# Side-chain substitutions in an antibody Fv directed at a RidA family protein

The target was a RidA family protein from Chloroflexota: MVRGAAGSRKRQTLPRGGEGDGDALINVAGQVPLDPNGNLVGENDITKQTQFVFEQISTILKAAGGSLSDVVKANIYVTDMSQYAKVAEVRNRYFAVNPPGTTFVEVSKLVKEGFMVEIEVQAAVQL

The starting design was an antibody Fv: VH: QVQLVQSGAEVKKPGASVKVSCKAFGYTSTHYDMHWVRQAPGQGLEWVGWINQPIDEINYAQKFQGRVTMTRDTSISTAYMELSRLRSDDTAVYYCARGDDLEPEKEIWGQGTMVTVSS VL: DIQMTQSPSSVSASVGDRVTIACRASESIDIVVNWYQQRPGKAPQLLIYANSSLGSGVPSRFSGSGSGTDFTLTINSLQPEDFATYYCQQNGPSTYTFGGGTKLEIK

Modelled complex:
Amino acid sequence: MVRGAAGSRKRQTLPRGGEGDGDALINVAGQVPLDPNGNLVGENDITKQTQFVFEQISTILKAAGGSLSDVVKANIYVTDMSQYAKVAEVRNRYFAVNPPGTTFVEVSKLVKEGFMVEIEVQAAVQL
Amino acid sequence: QVQLVQSGAEVKKPGASVKVSCKAFGYTSTHYDMHWVRQAPGQGLEWVGWINQPIDEINYAQKFQGRVTMTRDTSISTAYMELSRLRSDDTAVYYCARGDDLEPEKEIWGQGTMVTVSS
Amino acid sequence: DIQMTQSPSSVSASVGDRVTIACRASESIDIVVNWYQQRPGKAPQLLIYANSSLGSGVPSRFSGSGSGTDFTLTINSLQPEDFATYYCQQNGPSTYTFGGGTKLEIK
Repeated sequence: MVRGAAGSRKRQTLPRGGEGDGDALINVAGQVPLDPNGNLVGENDITKQTQFVFEQISTILKAAGGSLSDVVKANIYVTDMSQYAKVAEVRNRYFAVNPPGTTFVEVSKLVKEGFMVEIEVQAAVQL
Repeated sequence: QVQLVQSGAEVKKPGASVKVSCKAFGYTSTHYDMHWVRQAPGQGLEWVGWINQPIDEINYAQKFQGRVTMTRDTSISTAYMELSRLRSDDTAVYYCARGDDLEPEKEIWGQGTMVTVSS
Repeated sequence: DIQMTQSPSSVSASVGDRVTIACRASESIDIVVNWYQQRPGKAPQLLIYANSSLGSGVPSRFSGSGSGTDFTLTINSLQPEDFATYYCQQNGPSTYTFGGGTKLEIK
């Protein structure tokens, strides 16, 4: 009896004790346009800020064995909704495959002056 | 000073394949998409597909699924579009187009490549 | 794929006129639209990106507006060099569908 389903699976284990094959749930904390030296990337340029934030999320997911196509939910916070289409254009390039459910909200401020966008995501990565 | 230069005109018979090249000059950005767009004589623009380099995604318009292949050779800064099982209604000018995702206000188009499919 | 319905298919106007071209998406919400100008025998050129932002070097007489499913391109003082065909394009997330085009003829 038995044939095994063999597939290319990324190895990811959550602390809650999953064994063998199963999806890992990864919550990526809100990413902001801040480089490793603490400098704002894309001052007064929401397109550059959004691109940088997506690259950070992609890097985090790759380190966990996943990719942006594994994202199932995204929350996008902006300080100026009149610039929505610029953020959405960048989002559409990064979420081209299996676009997640997205929540888009205007907020009065983000944690540091100059931040125009913050993005948090939830991904389901196959082990 | 950026430029896209495409390969020369092609004449093909029905059932053949065509491969159009698009060579990029003067680009410094690593974050871009390469789109392919066609225009039949006297007709409008039709999106064929794209290569999204930042995330290594390729996506085709549903109409071309199974007949189109888009590739690139980064060592010579060249993208390719191959269309197989050609038919007369594939006669069109084929354009490559590339934006700079750090400067979205700038978008460059190739000069176009005429592909004629005569039965 | 999303369908983009553009109207009118052609329009005739005089220099100095205000011209409005409409584009409607087949699905609602979250559509981002670009606008292109194409002169006869030439490749298209970007006019408007992200619904309302001017492309590089585009004169301010061009403006884009709209949201949801309904988008417009406006030329506020038609010039002789504006004689061209205009296309809207849905800009992602998965596909980049063009409208059918509007040919602008100057009287």

Antibody residues are marked HC (heavy chain) or LC (light chain) and numbered sequentially along each chain; unmarked residues belong to the target. The site was mostly helical, comprising the stretch from Tyr84 to Phe95, the loop after it, and a second helical segment bearing Thr47, Lys48 and Gln51. All structures and changes in binding came from computation, not experiment.

Each trial was compared with the template, the best design up to that point.

Trial 1. LC Asp30→His replaced a carboxylate that formed a salt bridge with Arg91 and a hydrogen bond with Tyr84. Predicted binding was greatly reduced. No reliable complex emerged, probably because histidine could not supply the negative charge that paired with Arg91.

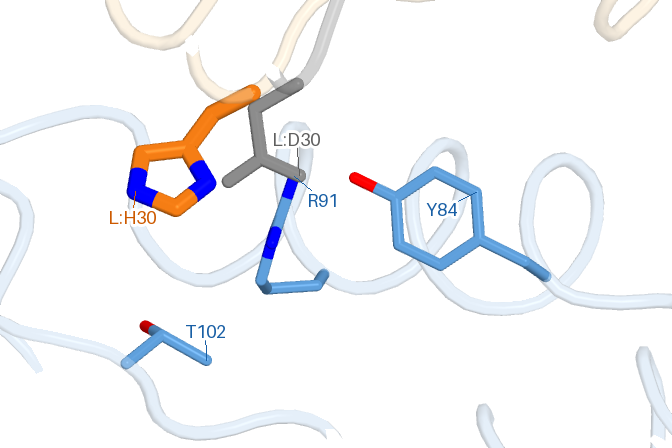
LC Asp30→His is overlaid on the template near Tyr84, Arg91 and Thr102, with the old side chain gray, the new one orange and target residues blue. These views use one predicted model apiece and draw its polar contacts as dashes; a bond that most other predictions lack is treated as absent in the text.

Trial 2. HC Glu57→Ile/HC Asp101→Ile/LC Pro93→Tyr changed residues that, respectively, touched Val97, formed a salt bridge with Arg93, and lay against Asn92 and Pro99. The combination was expected to enhance affinity greatly and became the template. HC Ile57 kept the Val97 contact, while HC Ile101 packed against Val90, Arg93 and Tyr94. LC Tyr93 retained proline's partners, reached Phe95 and hydrogen-bonded to Arg91. Burial of more nonpolar surface plausibly outweighed the lost salt bridge, although no single substitution could be credited.

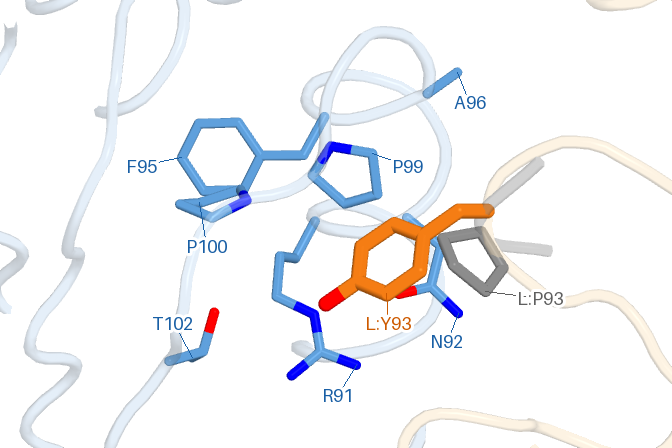
LC Pro93→Tyr is shown with Arg91, Asn92, Phe95 and Pro99.

Trial 3. HC Asn52→Phe replaced an amide hydrogen-bonded to the Arg93 backbone. The change was predicted to boost binding and was carried forward. The ring rested against Arg93 and Tyr94, and HC Trp50 gained contact with Ala96, although HC His31 lost a hydrogen bond to Gln51. A flat aromatic face probably suited the arginine and tyrosine side chains.

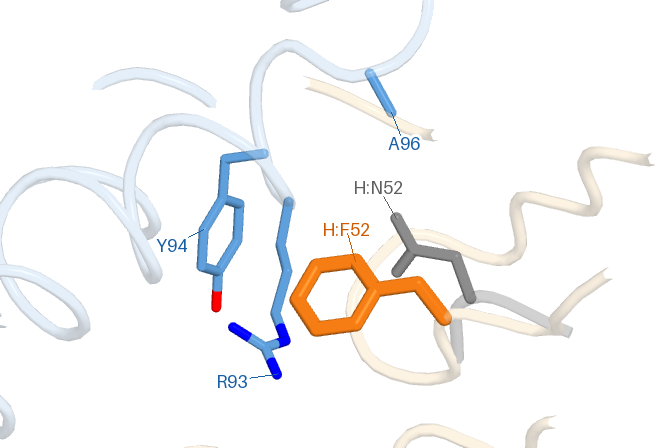
HC Asn52→Phe is shown with Arg93, Tyr94 and Ala96.

Trial 4. HC Leu102→His altered a side chain lying against Lys48 and Gln51. It was computed to be unfavorable, and leucine stayed. Histidine kept both contacts and hydrogen-bonded to Gln51, while HC Ile101 shifted from Val90 to Gln51. The new bond may not have repaid the cost of stripping water from a polar ring.

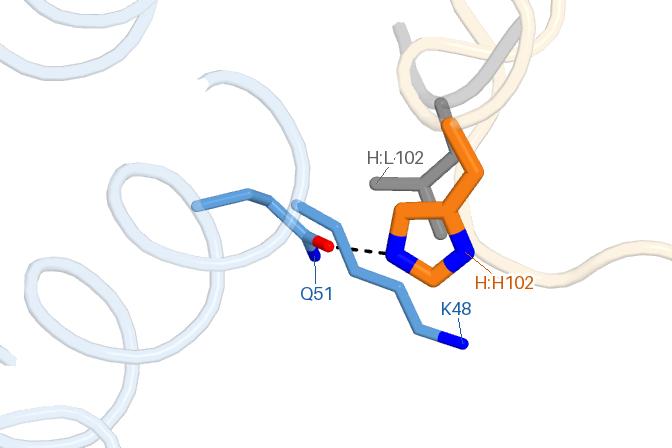
HC Leu102→His is shown with Lys48 and Gln51.

Trial 5. LC Asn34→Gly removed a side chain with no consistent target contact. The substitution was predicted to be tolerated, with binding essentially unchanged, and was not adopted. Glycine likewise made no contact, and a new hydrogen bond from the LC Ala50 backbone to Glu89 brought no evident benefit.

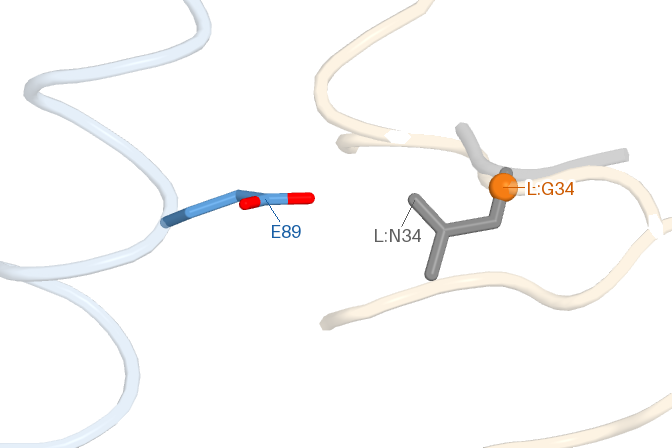
LC Asn34→Gly is shown with Glu89.

Trial 6. HC Phe52→Met/LC Asn51→Trp/LC Gly92→Leu changed the ring against Arg93 and Tyr94, a contact with Ala85, and a glycine that grazed Asn92. The set was predicted to be severely damaging and was dropped. The Fv could not be placed reliably; loss of the ring or crowding by the larger LC residues might have been responsible.

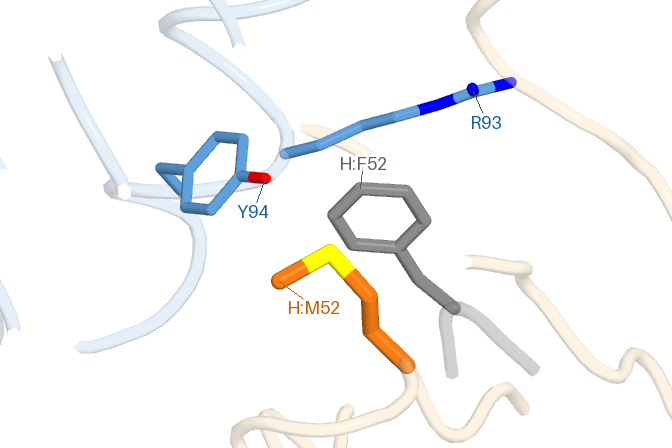
HC Phe52→Met is shown with Arg93 and Tyr94.

Trial 7. HC Phe52→Met alone exchanged the ring against Arg93 and Tyr94 for a flexible chain. It was expected to reduce affinity sharply, so phenylalanine remained. Methionine touched both residues, but its neighbors rearranged: HC Pro54 lost Tyr94, HC Ile57 moved from Val97 to Tyr94, and HC Ile101 left Val90. The rigid ring apparently organized the surrounding packing in a way that hydrophobicity alone did not.

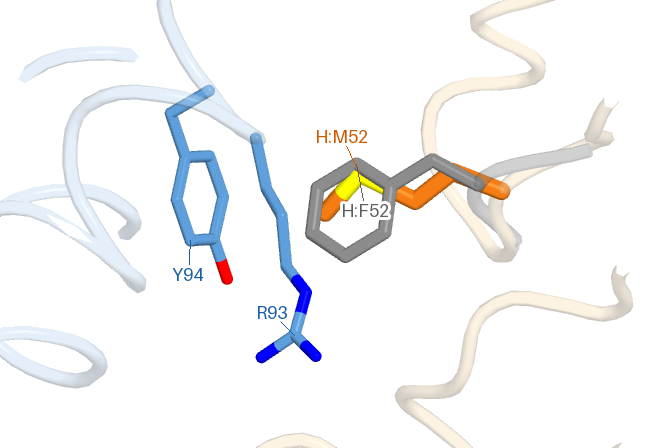
The single substitution HC Phe52→Met is shown with Arg93 and Tyr94.

Trial 8. HC Pro54→Val/LC Asp30→Gly/LC Val32→Thr altered a contact with Tyr94, the salt bridge to Arg91, and packing against Ala85 and Ala88. Predicted binding was much reduced, and the template stood. No dependable structure resulted. Loss of the carboplate charge was a plausible contributor, as in trial 1, but the three effects were not separated.

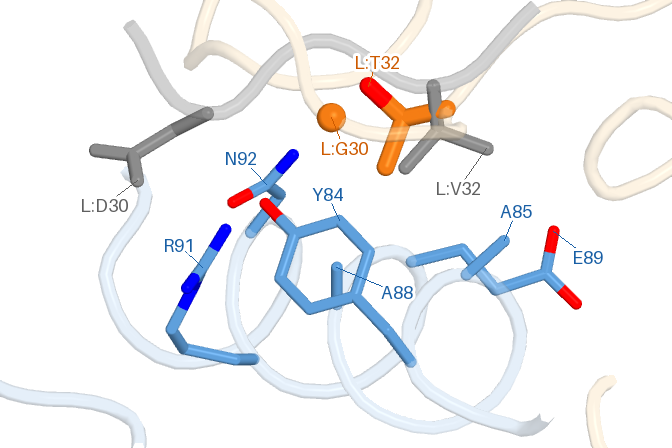
LC Asp30→Gly/LC Val32→Thr is overlaid on the template near Ala85, Ala88, Arg91 and Asn92.

Trial 9. HC Phe52→Glu put an acid in place of the ring covering Arg93 and Tyr94. This was computed to be highly unfavorable and was discarded. No convincing binding mode was found. Despite the nearby arginine, the position seemed to need aromatic packing more than a complementary charge.

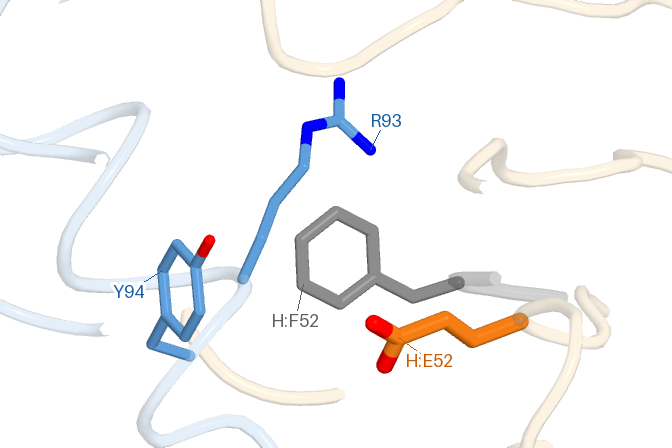
HC Phe52→Glu is shown with Arg93 and Tyr94.

Trial 10. HC Phe52→Lys/LC Val32→Thr/LC Tyr93→Gly changed the partners of three patches: Arg93 and Tyr94; Ala85 and Ala88; and Asn92, Phe95 and Pro99. Together they were predicted to diminish binding greatly, and none was kept. The complex was too uncertain to interpret, though removing two rings and placing a positive charge near Arg93 were both likely liabilities.

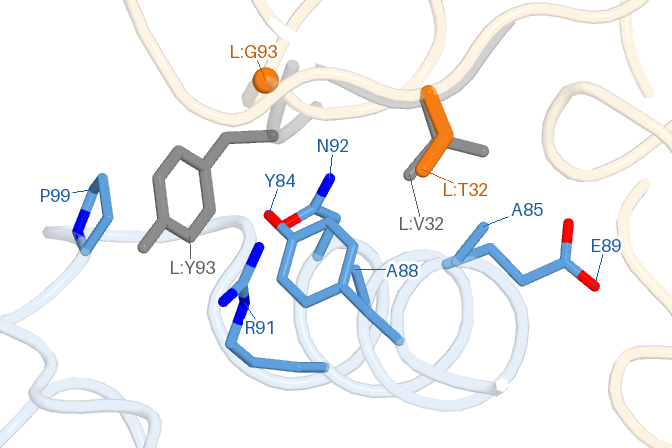
LC Val32→Thr/LC Tyr93→Gly is overlaid on the template near Ala85, Ala88, Asn92 and Pro99.

Trial 11. HC Pro54→Trp/LC Asp30→Trp/LC Gly92→His enlarged residues that touched Tyr94, paired with Arg91 and brushed Asn92, respectively. The combination was expected to reduce affinity substantially and was set aside. HC Trp54 kept Tyr94 and hydrogen-bonded to Glu55, LC Trp30 lay against Tyr84 and Phe104, and LC His92 remained marginal. The added contacts perhaps could not compensate for the missing Arg91 salt bridge.

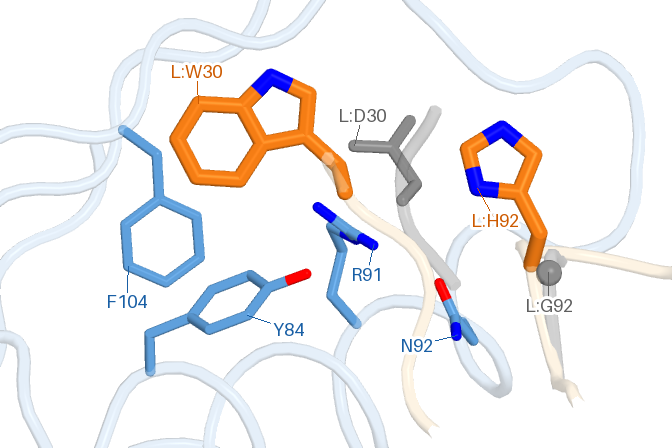
LC Asp30→Trp/LC Gly92→His is shown with Tyr84, Arg91, Asn92 and Phe104.

Trial 12. HC Phe52→Leu/HC Pro104→Ala/LC Tyr96→Ala trimmed the ring against Arg93 and Tyr94, a contact with Thr47, and a side chain that skimmed Arg93. The set was predicted to be very damaging, leaving the template unchanged. HC Leu52 reached only Arg93, neither alanine held a contact, and HC Trp50 and HC Ile55 lost packing. Thinner coverage of Arg93 and Tyr94 probably contributed.

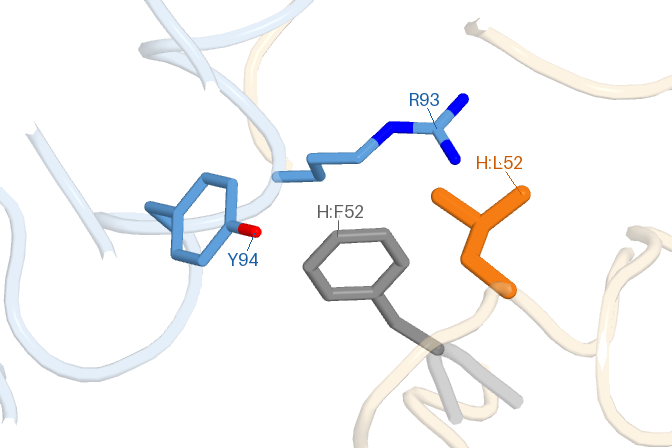
HC Phe52→Leu is shown with Arg93 and Tyr94.

Trial 13. HC Ile55→Asp replaced a side chain nestled against Leu68 and Tyr94. It was predicted to diminish binding, and isoleucine was retained. Aspartate formed a salt bridge with Lys62 but gave up both nonpolar contacts, and HC Pro54 also lost Tyr94. The ion pair was apparently worth less than the packing it displaced.

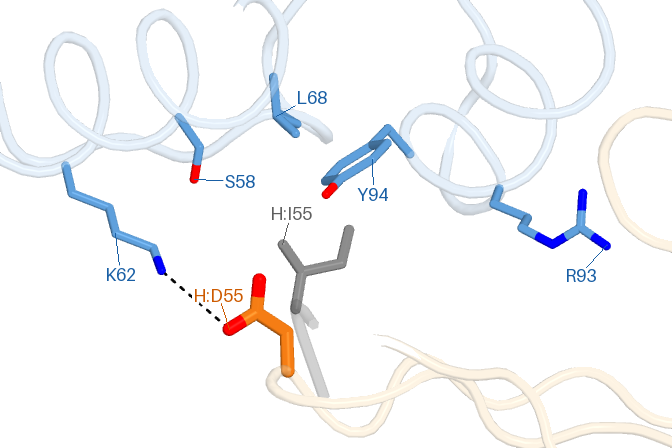
HC Ile55→Asp is shown with Lys62, Leu68 and Tyr94.

Trial 14. LC Ser94→Gly removed a side chain in glancing contact with Ala96. The change was predicted to be advantageous and entered the template. Glycine formed a backbone-to-backbone hydrogen bond with Asn92, LC Asp30 and LC Tyr93 gained contacts with Arg91, and HC Ile57 reached Ala96. Glycine's conformational freedom may have let the loop settle closer.

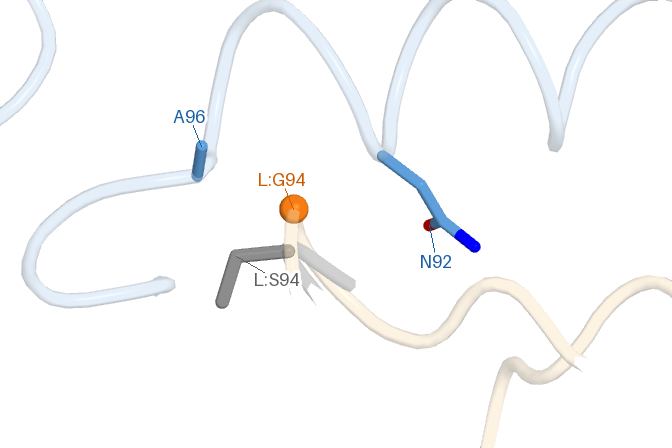
LC Ser94→Gly is shown with Asn92 and Ala96.

Trial 15. LC Gly94→Gln added a side chain to the residue bonded to the Asn92 backbone. Predicted binding was reduced, so glycine stayed. Glutamine hydrogen-bonded to the Ala96 backbone and touched Pro99, but the Asn92 bond disappeared, as did the bond between the LC Asp30 backbone and Arg91. Close backbone approach seemed to matter more than added side-chain contacts.

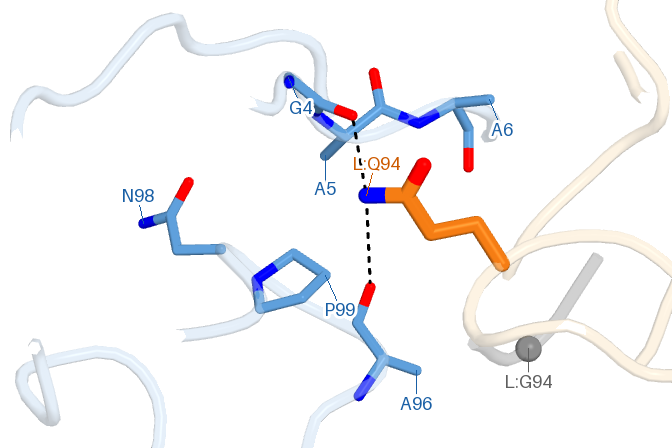
LC Gly94→Gln is shown near Ala96, Asn98 and Pro99, with the template overlaid on the variant.

Trial 16. HC Leu102→Pro/LC Asn51→Gly/LC Ser53→Arg altered packing against Lys48 and Gln51, a contact with Ala85, and a faint contact with Lys86. The combination was computed to be strongly unfavorable and was not kept. HC Pro102 only grazed Asp45 and Gln51, LC Gly51 lost Ala85, and LC Arg53 lay against Lys86. HC Ile101 and HC Pro104 also lost contacts, so both loop distortion and charge repulsion were possible causes.

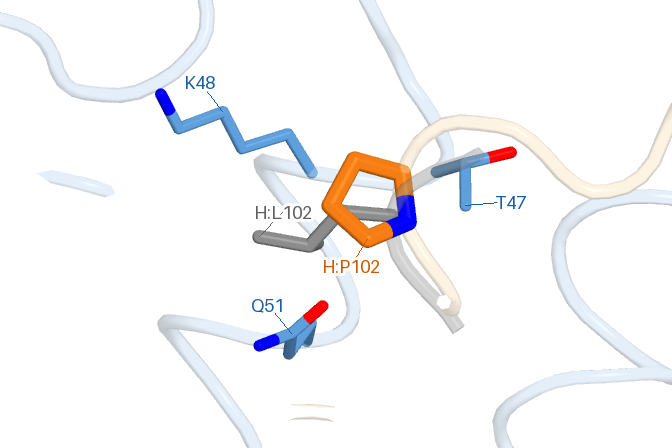
HC Leu102→Pro is shown with Thr47, Lys48 and Gln51.

The best design was that of trial 14, carrying HC Asn52→Phe/HC Glu57→Ile/HC Asp101→Ile/LC Pro93→Tyr/LC Ser94→Gly. Its interface was modelled with confidence, and its predicted binding was greatly improved over the start.

Its sequence was: VH: QVQLVQSGAEVKKPGASVKVSCKAFGYTSTHYDMHWVRQAPGQGLEWVGWIFQPIDIINYAQKFQGRVTMTRDTSISTAYMELSRLRSDDTAVYYCARGDILEPEKEIWGQGTMVTVSS VL: DIQMTQSPSSVSASVGDRVTIACRASESIDIVVNWYQQRPGKAPQLLIYANSSLGSGVPSRFSGSGSGTDFTLTINSLQPEDFATYYCQQNGYGTYTFGGGTKLEIK

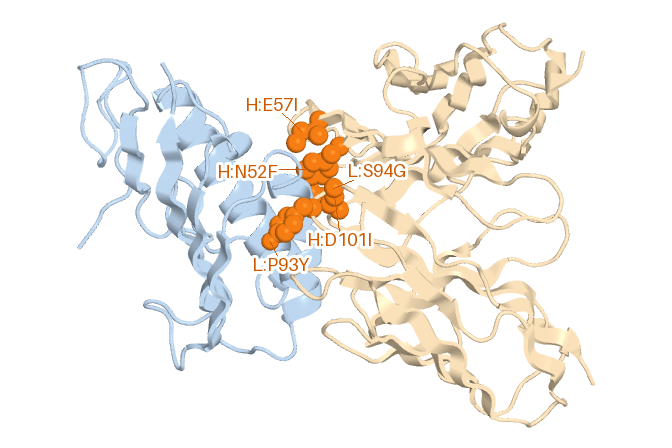
The final complex is shown with the target pale blue, the Fv pale orange and side chains that differ from the start as orange spheres.

The predictions favored a nonpolar cluster around Arg93, Tyr94 and the adjoining loop, with an aromatic ring at HC 52 and a hydrophobic side chain at HC 55. Isoleucines at HC 57 and HC 101 and tyrosine at LC 93 were supported as a group. Near Arg91 and Asn92, the preference was for aspartate at LC 30 and glycine at LC 94; against Lys48 and Gln51, it was for leucine over histidine at HC 102. The predictions argued against flexible or charged replacements at HC 52, loss of the LC 30 carboxylate and, less certainly, positive charge beside Lys86. New polar contacts were generally not favored when they cost existing packing or backbone hydrogen bonds.